# Nanobody substitutions against a DUF1844 protein

The target was a DUF1844 domain-containing protein from Thermotogaceae, and the site was a mostly helical surface with adjoining loops.

Target sequence: MEEKKEKLSMKDLILLFFSTISARCWARLGLTEDEYGDFYQDLEEARLGIDMLDAIFNKIKGLVDEEVRREMEGVLSTLKLNYFHQYQKSKKKETKNA

Starting nanobody: QLQLVESGGGLVQAGGSLRLSCTASGSAFIMGWFRQGPGKEREFVAYIIVSDGSTYYADSVKGRFTISRDNAKNTLYLQMNSLKSEDTAVYYCAAYPGPYSFRRVWGKGTRVTVSS

Structure prediction before any mutation:
Amino acid sequence: MEEKKEKLSMKDLILLFFSTISARCWARLGLTEDEYGDFYQDLEEARLGIDMLDAIFNKIKGLVDEEVRREMEGVLSTLKLNYFHQYQKSKKKETKNA
Amino acid sequence: QLQLVESGGGLVQAGGSLRLSCTASGSAFIMGWFRQGPGKEREFVAYIIVSDGSTYYADSVKGRFTISRDNAKNTLYLQMNSLKSEDTAVYYCAAYPGPYSFRRVWGKGTRVTVSS
């Protein structure tokens, strides 16, 4: 009657999703290549992903060790800063064309 | 297995300048500098986005420090001018190797001491 001890945890799965959404956010900011080798910006998609990463982080931050928590917070902060920078650049383009 | 090796730290008088280097053994898409002063938490200094060359600075170093990168040498630099005693810290190179890793790779650090 011994139970298996090597089942994948929900935390591991959530951290995988966090990593995957983070990568898509970088691509939608236009700061990394997508699967076709293109730099393509879609700030609405980037914002959606960042909002979801923030929600995930706030739900899981008490359940991960301190190093993981700091790294999740670090990439979130970096993504948010780059989102604001890219957003500001896109607003300058719109204002100049008006 | 991205590895980061810092160099260029040392003792310098207030008002002086120092240039730090960080050589990377592989690719990164964001590289930057952090520092940890005595009894303090590690704090952001500057970073550069490799794809477009954009740079960002902490307010405390803006106008005094310049981050740059030599693509051919895969080397990150931090030019530190007008140094103050509060700039005394261990300076760490950090990098995101790719967009799927939310964990940064860290160098072992180089010590900067600013004497008054």

The target's helices supplied residues including Phe18, Trp26, Glu71, Val75, Thr78 and Asn82, while its loops added Gly30, Leu31, Thr32 and Phe39. Numbering is sequential along each chain and follows no antibody scheme.

All structures and binding outcomes here were computed, not measured. Each variant was compared with its parent, the best design up to that point.

## Ser51 to Arg, Tyr96 to Asn

With Arg51 and Asn96, the nanobody was predicted to grip the target far more loosely. Ser51 had hydrogen-bonded to the target backbone at Leu31, and Tyr96 at Val75. No reliable pose emerged to show which change mattered.

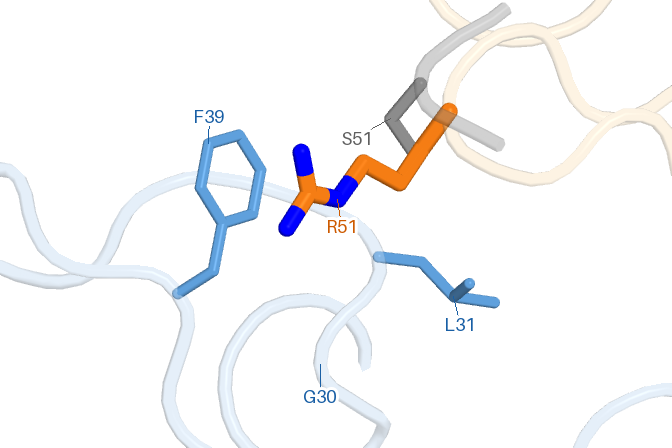
Ser51 to Arg, with the old side chain gray, the new one orange, and target Gly30, Leu31 and Phe39 blue. Here and below, any dashes link polar atoms that lie close in one sampled model; the description keeps to bonds found in a majority of the models.

## Ser51 to Arg, Arg103 to Ser

Pairing Arg51 with Ser103 sharply lowered predicted affinity. Arg103 had rested against target Glu71, but the new arrangement was uncertain. Although both variants so far shared Arg51, neither isolated it.

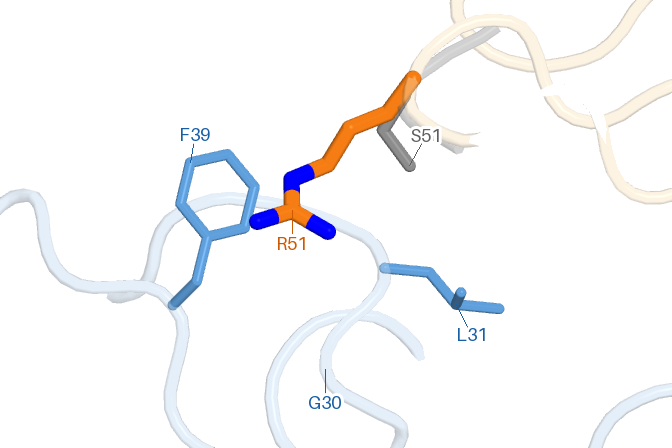
Ser51 to Arg beside target Gly30, Leu31 and Phe39.

## Phe29 to Leu

When Phe29 became Leu, computed binding went down steeply. The ring had packed against target Trp26 and Thr32, and the variant could not be placed reliably. Leucine probably covered that surface less well.

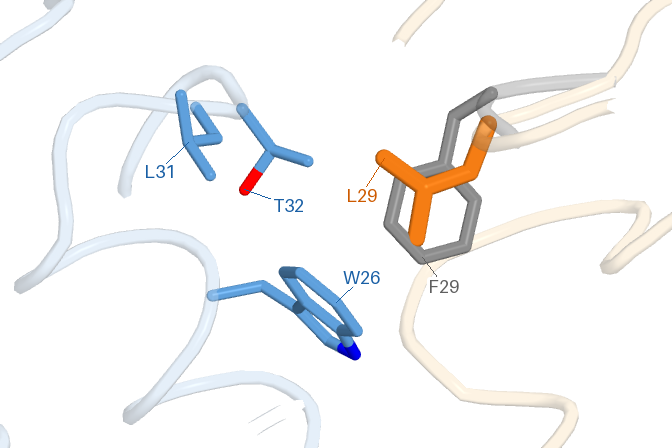
Phe29 to Leu with target Trp26, Leu31 and Thr32.

## Phe29 to Trp, Asp52 to Tyr

With Trp29 and Tyr52, the modelled grip was much looser. Asp52 had only grazed target Leu31, Gln86 and Lys89. Extra bulk there or at position 29 may have fitted poorly, though the pose was too uncertain to tell.

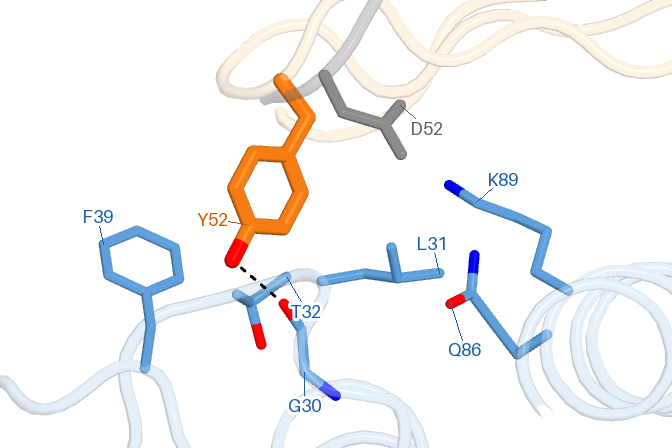
Asp52 to Tyr near target Leu31, Phe39, Gln86 and Lys89.

## Ile30 to Leu, Tyr96 to Gln

Combining Leu30 and Gln96 greatly lowered predicted affinity and left no dependable pose. Ile30 had lain against target Trp26, and Tyr96 against target Val75. Altered branching or the missing ring could have disturbed that packing.

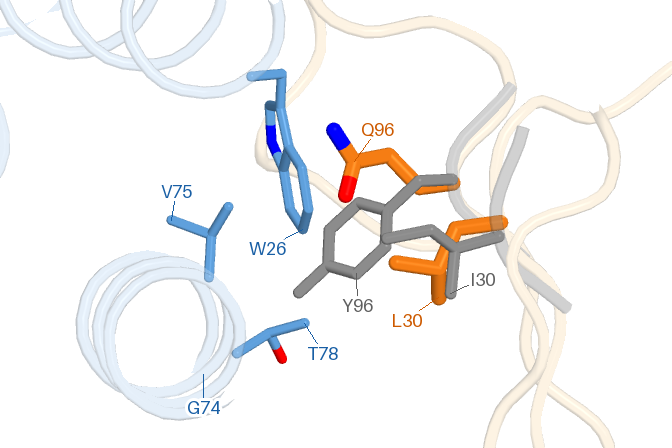
Tyr96 to Gln and Ile30 to Leu with target Trp26, Val75 and Thr78.

## Arg104 to Gly

When Arg104 became Gly, computed binding fell heavily. Arginine had held target Glu71 through a salt bridge, packing and a backbone hydrogen bond. Glycine removes the charge and makes the backbone more flexible, and either might explain why no convincing complex emerged.

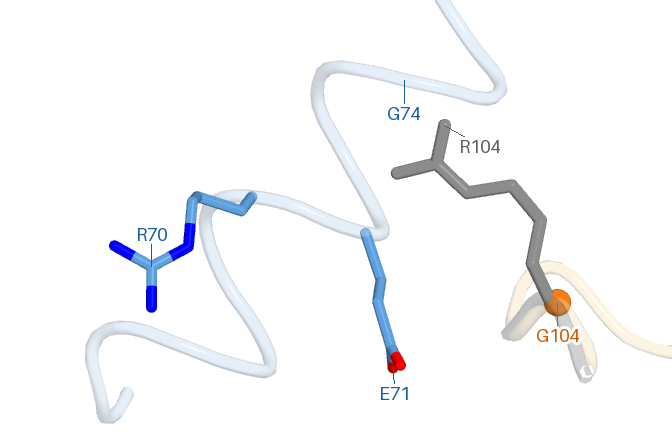
Arg104 to Gly beside target Arg70, Glu71 and Gly74.

## Phe29 to Ile, Ile30 to His

With Ile29 and His30, the nanobody was expected to hold far more loosely. Both original residues had packed on target Trp26. The new geometry was unclear, but a smaller side chain beside a more polar one plausibly suited that indole less.

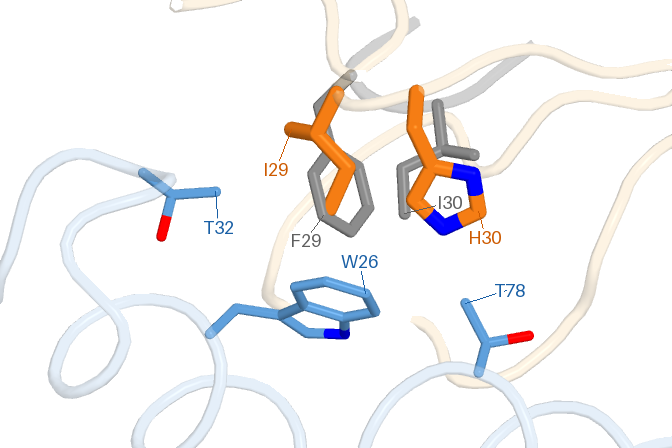
Ile30 to His and Phe29 to Ile with target Trp26, Thr32 and Thr78.

## Ser51 to Arg, Tyr100 to Trp

Combining Arg51 and Trp100 raised predicted affinity, and this variant became the parent. Arg51 packed on target Leu31 and Phe39, giving up serine's hydrogen bond. Trp100 kept tyrosine's contact with target Ala23 but lost Thr20, while binder Trp106 gained a hydrogen bond to target Glu71. The pairing did not separate their contributions.

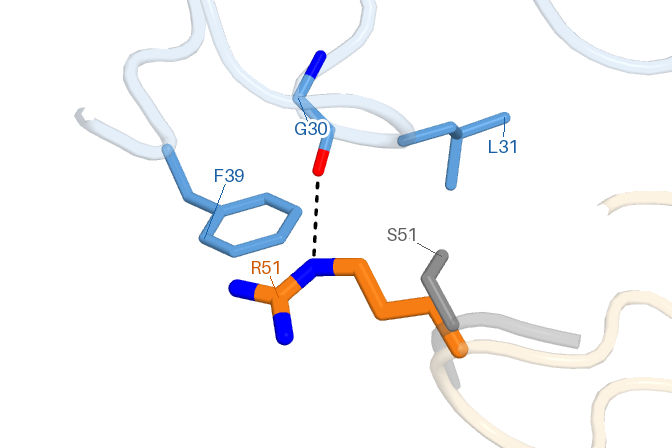
Ser51 to Arg with target Gly30, Leu31 and Phe39.

## Ile30 to Leu, Arg104 to His

When Leu30 and His104 were introduced, computed binding went down. Leu30 still met target Trp26, and His104 hydrogen-bonded to target Glu71, but the salt bridge disappeared, as did binder Tyr96's bond to target Val75. These losses apparently outweighed new contacts from binder Ile49 and Asp52.

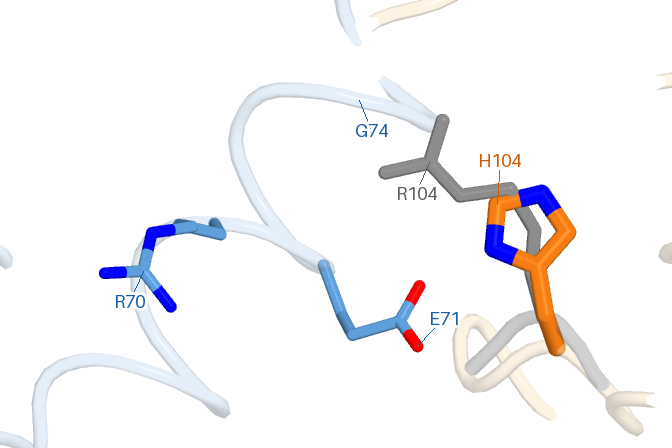
Arg104 to His beside target Arg70, Glu71 and Gly74.

## Arg51 to Leu, Tyr96 to Phe

With Leu51 and Phe96, the predicted grip was far weaker and the pose unreliable. Leucine shortened the side chain facing target Leu31 and Phe39, while phenylalanine lacked the hydroxyl for bonding to target Val75. Either could have contributed.

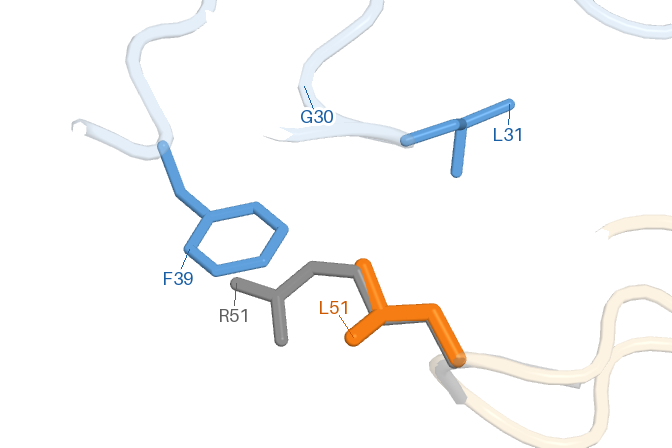
Arg51 to Leu near target Gly30, Leu31 and Phe39.

## Phe29 to Leu, Tyr56 to Asn

Pairing Leu29 with Asn56 lowered modelled affinity. Leu29 retained target Trp26 but lost Thr32. Tyr56 had spanned target Leu81, Asn82 and His85, hydrogen-bonding to Asn82, whereas Asn56 reached only Leu81. The shorter side chains probably left too much surface uncovered.

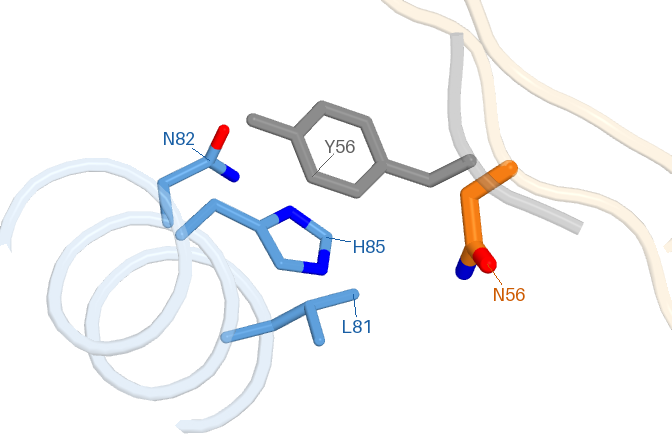
Tyr56 to Asn with target Leu81, Asn82 and His85.

## Phe102 to Leu

When Phe102 became Leu, predicted binding dropped sharply, with no trustworthy pose. The ring had sat among target Phe18, Ser19, Val68, Glu71, Met72 and Val75. Leucine likely underfilled this largely hydrophobic pocket.

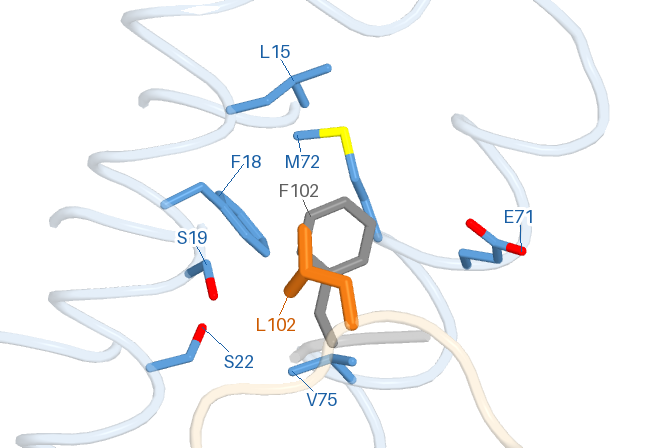
Phe102 to Leu among target Phe18, Ser19, Met72 and Val75.

## Ile30 to Trp

Once Ile30 became Trp, the nanobody was predicted to grip more tightly, and the substitution was carried forward. Trp30 preserved the packing on target Trp26 and added a hydrogen bond to Thr78, a combination well suited to an indole. Binder Ile49 also gained packing on target Trp26, Leu31 and Asn82, although binder Tyr96 lost its hydrogen bond.

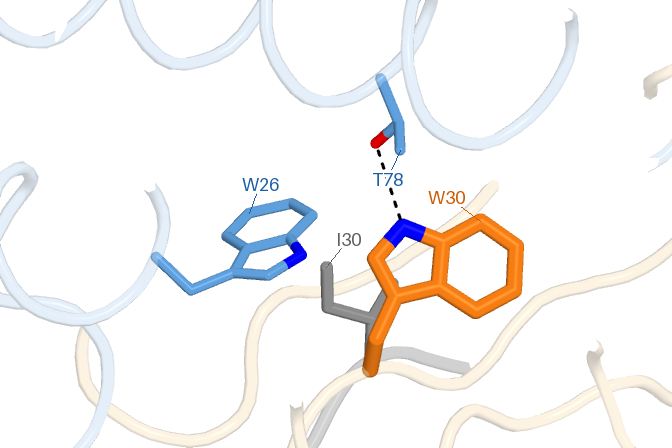
Ile30 to Trp with target Trp26 and Thr78.

## Phe29 to Met, Tyr47 to Thr

Combining Met29 and Thr47 greatly lowered computed affinity and left the placement uncertain. Methionine removed a ring from beside target Trp26, and threonine was probably too short to reproduce Tyr47's hydrogen bonds to target Thr78 and Asn82.

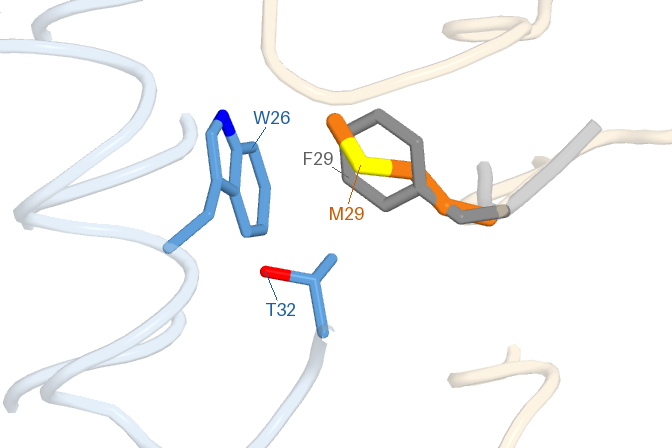
Phe29 to Met beside target Trp26 and Thr32.

## Ser54 to Tyr, Phe102 to Gly

When Tyr54 and Gly102 were introduced, predicted binding fell steeply, without a credible pose. Ser54 had merely brushed target Asn82 and His85. Emptying the pocket around binder Phe102 seemed the likelier cause, given the leucine result there.

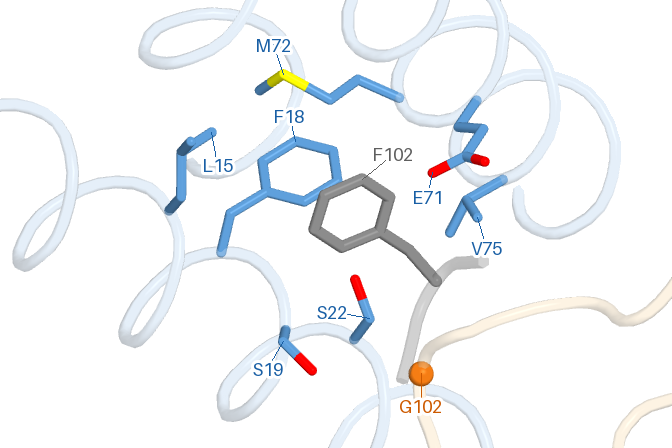
Phe102 to Gly among target Phe18, Ser19, Met72 and Val75.

## Arg51 to Ser

With Arg51 returned to Ser, the modelled grip was about as tight as the parent's. Serine exchanged packing on target Leu31 for a hydrogen bond to its backbone and still touched Phe39. The parent kept Arg51, but the tie suggested that Trp100 had driven their earlier joint gain.

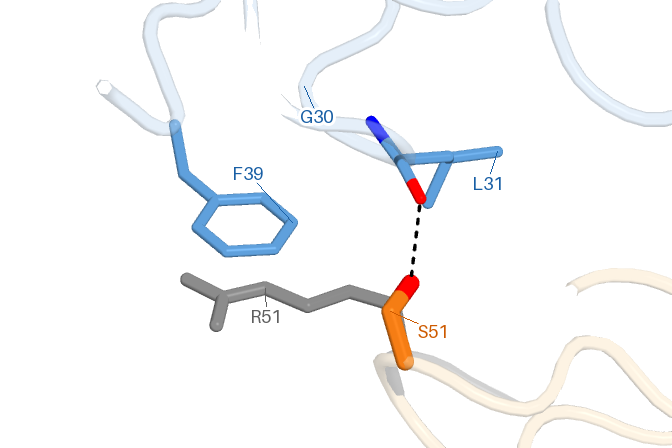
Arg51 to Ser near target Gly30, Leu31 and Phe39.

## Tyr56 to His, Phe102 to Trp

Pairing His56 with Trp102 sharply lowered predicted affinity. His56 lost tyrosine's packing and hydrogen bonds at target Asn82 and His85, scarcely reaching Leu81. Trp102 kept phenylalanine's neighbours, but binder Trp30 and Tyr47 lost their bonds to target Thr78. Either substitution might have shifted the interface.

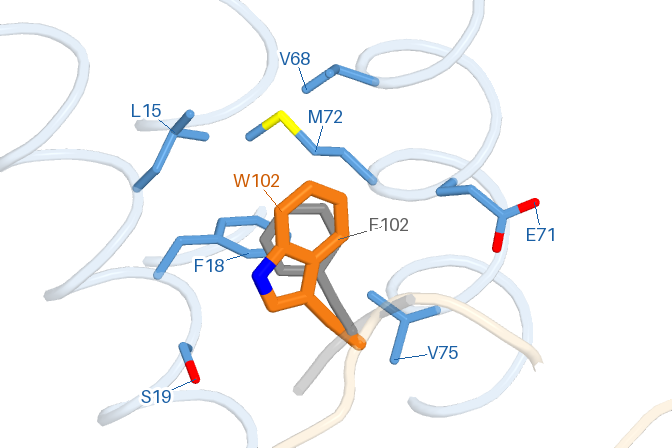
Phe102 to Trp among target Phe18, Val68, Met72 and Val75.

## Tyr47 to His, Arg103 to Tyr

When His47 and Tyr103 were introduced, computed binding went up, giving a new parent. His47 kept the hydrogen bonds to target Thr78 and Asn82, despite losing packing on Thr78. Tyr103 lay against target Val68 as well as Glu71. Binder Arg51 and Tyr96 gained bonds to the target backbone at Gly30 and Val75, respectively. Broader packing may have helped, but neither substitution was tested alone.

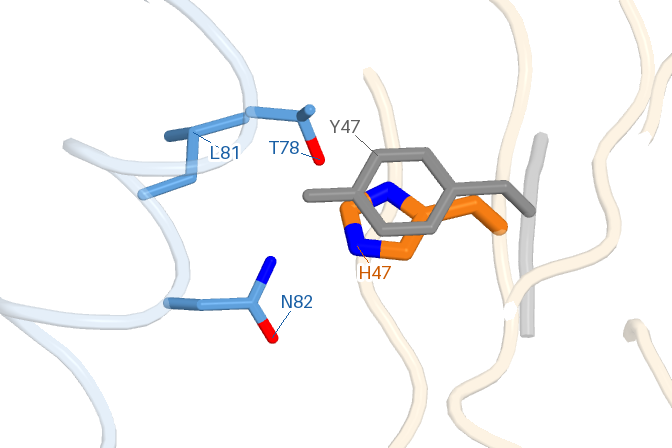
Tyr47 to His with target Thr78, Leu81 and Asn82.

## Arg51 to Trp, Tyr96 to Met

With Trp51 and Met96, the predicted grip was far looser, so the parent stood. They still touched target Phe39 and Val75, respectively, but neither bonded to the target backbone. Binder Trp30 also lost its packing on target Trp26 and, like binder His47, its bond to Thr78, suggesting a wider disturbance.

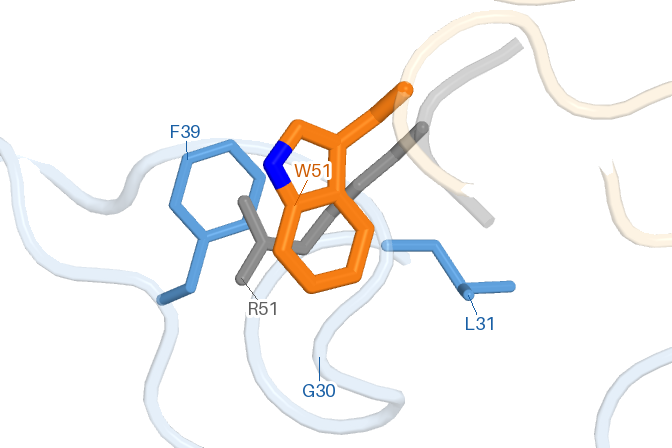
Arg51 to Trp beside target Gly30, Leu31 and Phe39.

## The resulting nanobody

The best design combined Ile30 to Trp, Tyr47 to His, Ser51 to Arg, Tyr100 to Trp and Arg103 to Tyr. It was predicted to bind far better than the start, with a confidently modelled interface.

Final sequence: QLQLVESGGGLVQAGGSLRLSCTASGSAFWMGWFRQGPGKEREFVAHIIVRDGSTYYADSVKGRFTISRDNAKNTLYLQMNSLKSEDTAVYYCAAYPGPWSFYRVWGKGTRVTVSS

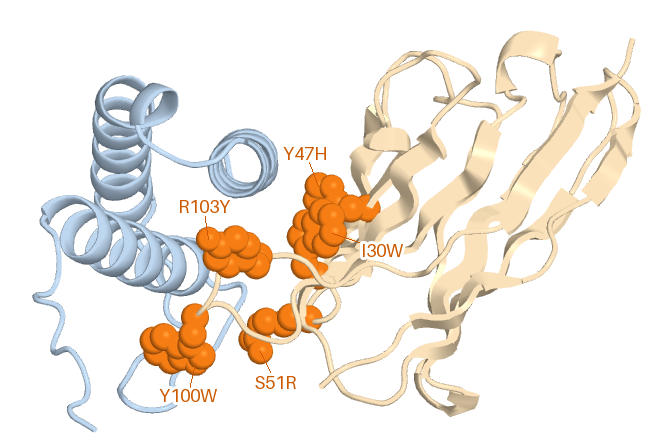
The final complex, with the target pale blue, the binder pale orange and side chains differing from the start as orange spheres.

## What this target wants

The predictions favored aromatic packing supported by polar contacts. On the binder, that meant Phe102 in the hydrophobic pocket, Phe29 and Trp30 against target Trp26, and probably Trp100 and Tyr103 against target Ala23 and Val68. The preferred polar partners were hydrogen-bonding rings at binder positions 30, 47 and 56 for target Thr78 and Asn82, and Arg104 for the charge of target Glu71. Binder position 51 accepted arginine or serine about equally.

The models most clearly disfavored leucine at binder position 29 or 102 and glycine at 104. Tyr56 and Tyr96 also looked worth keeping: every replacement accompanied weaker predicted binding, though always alongside another substitution.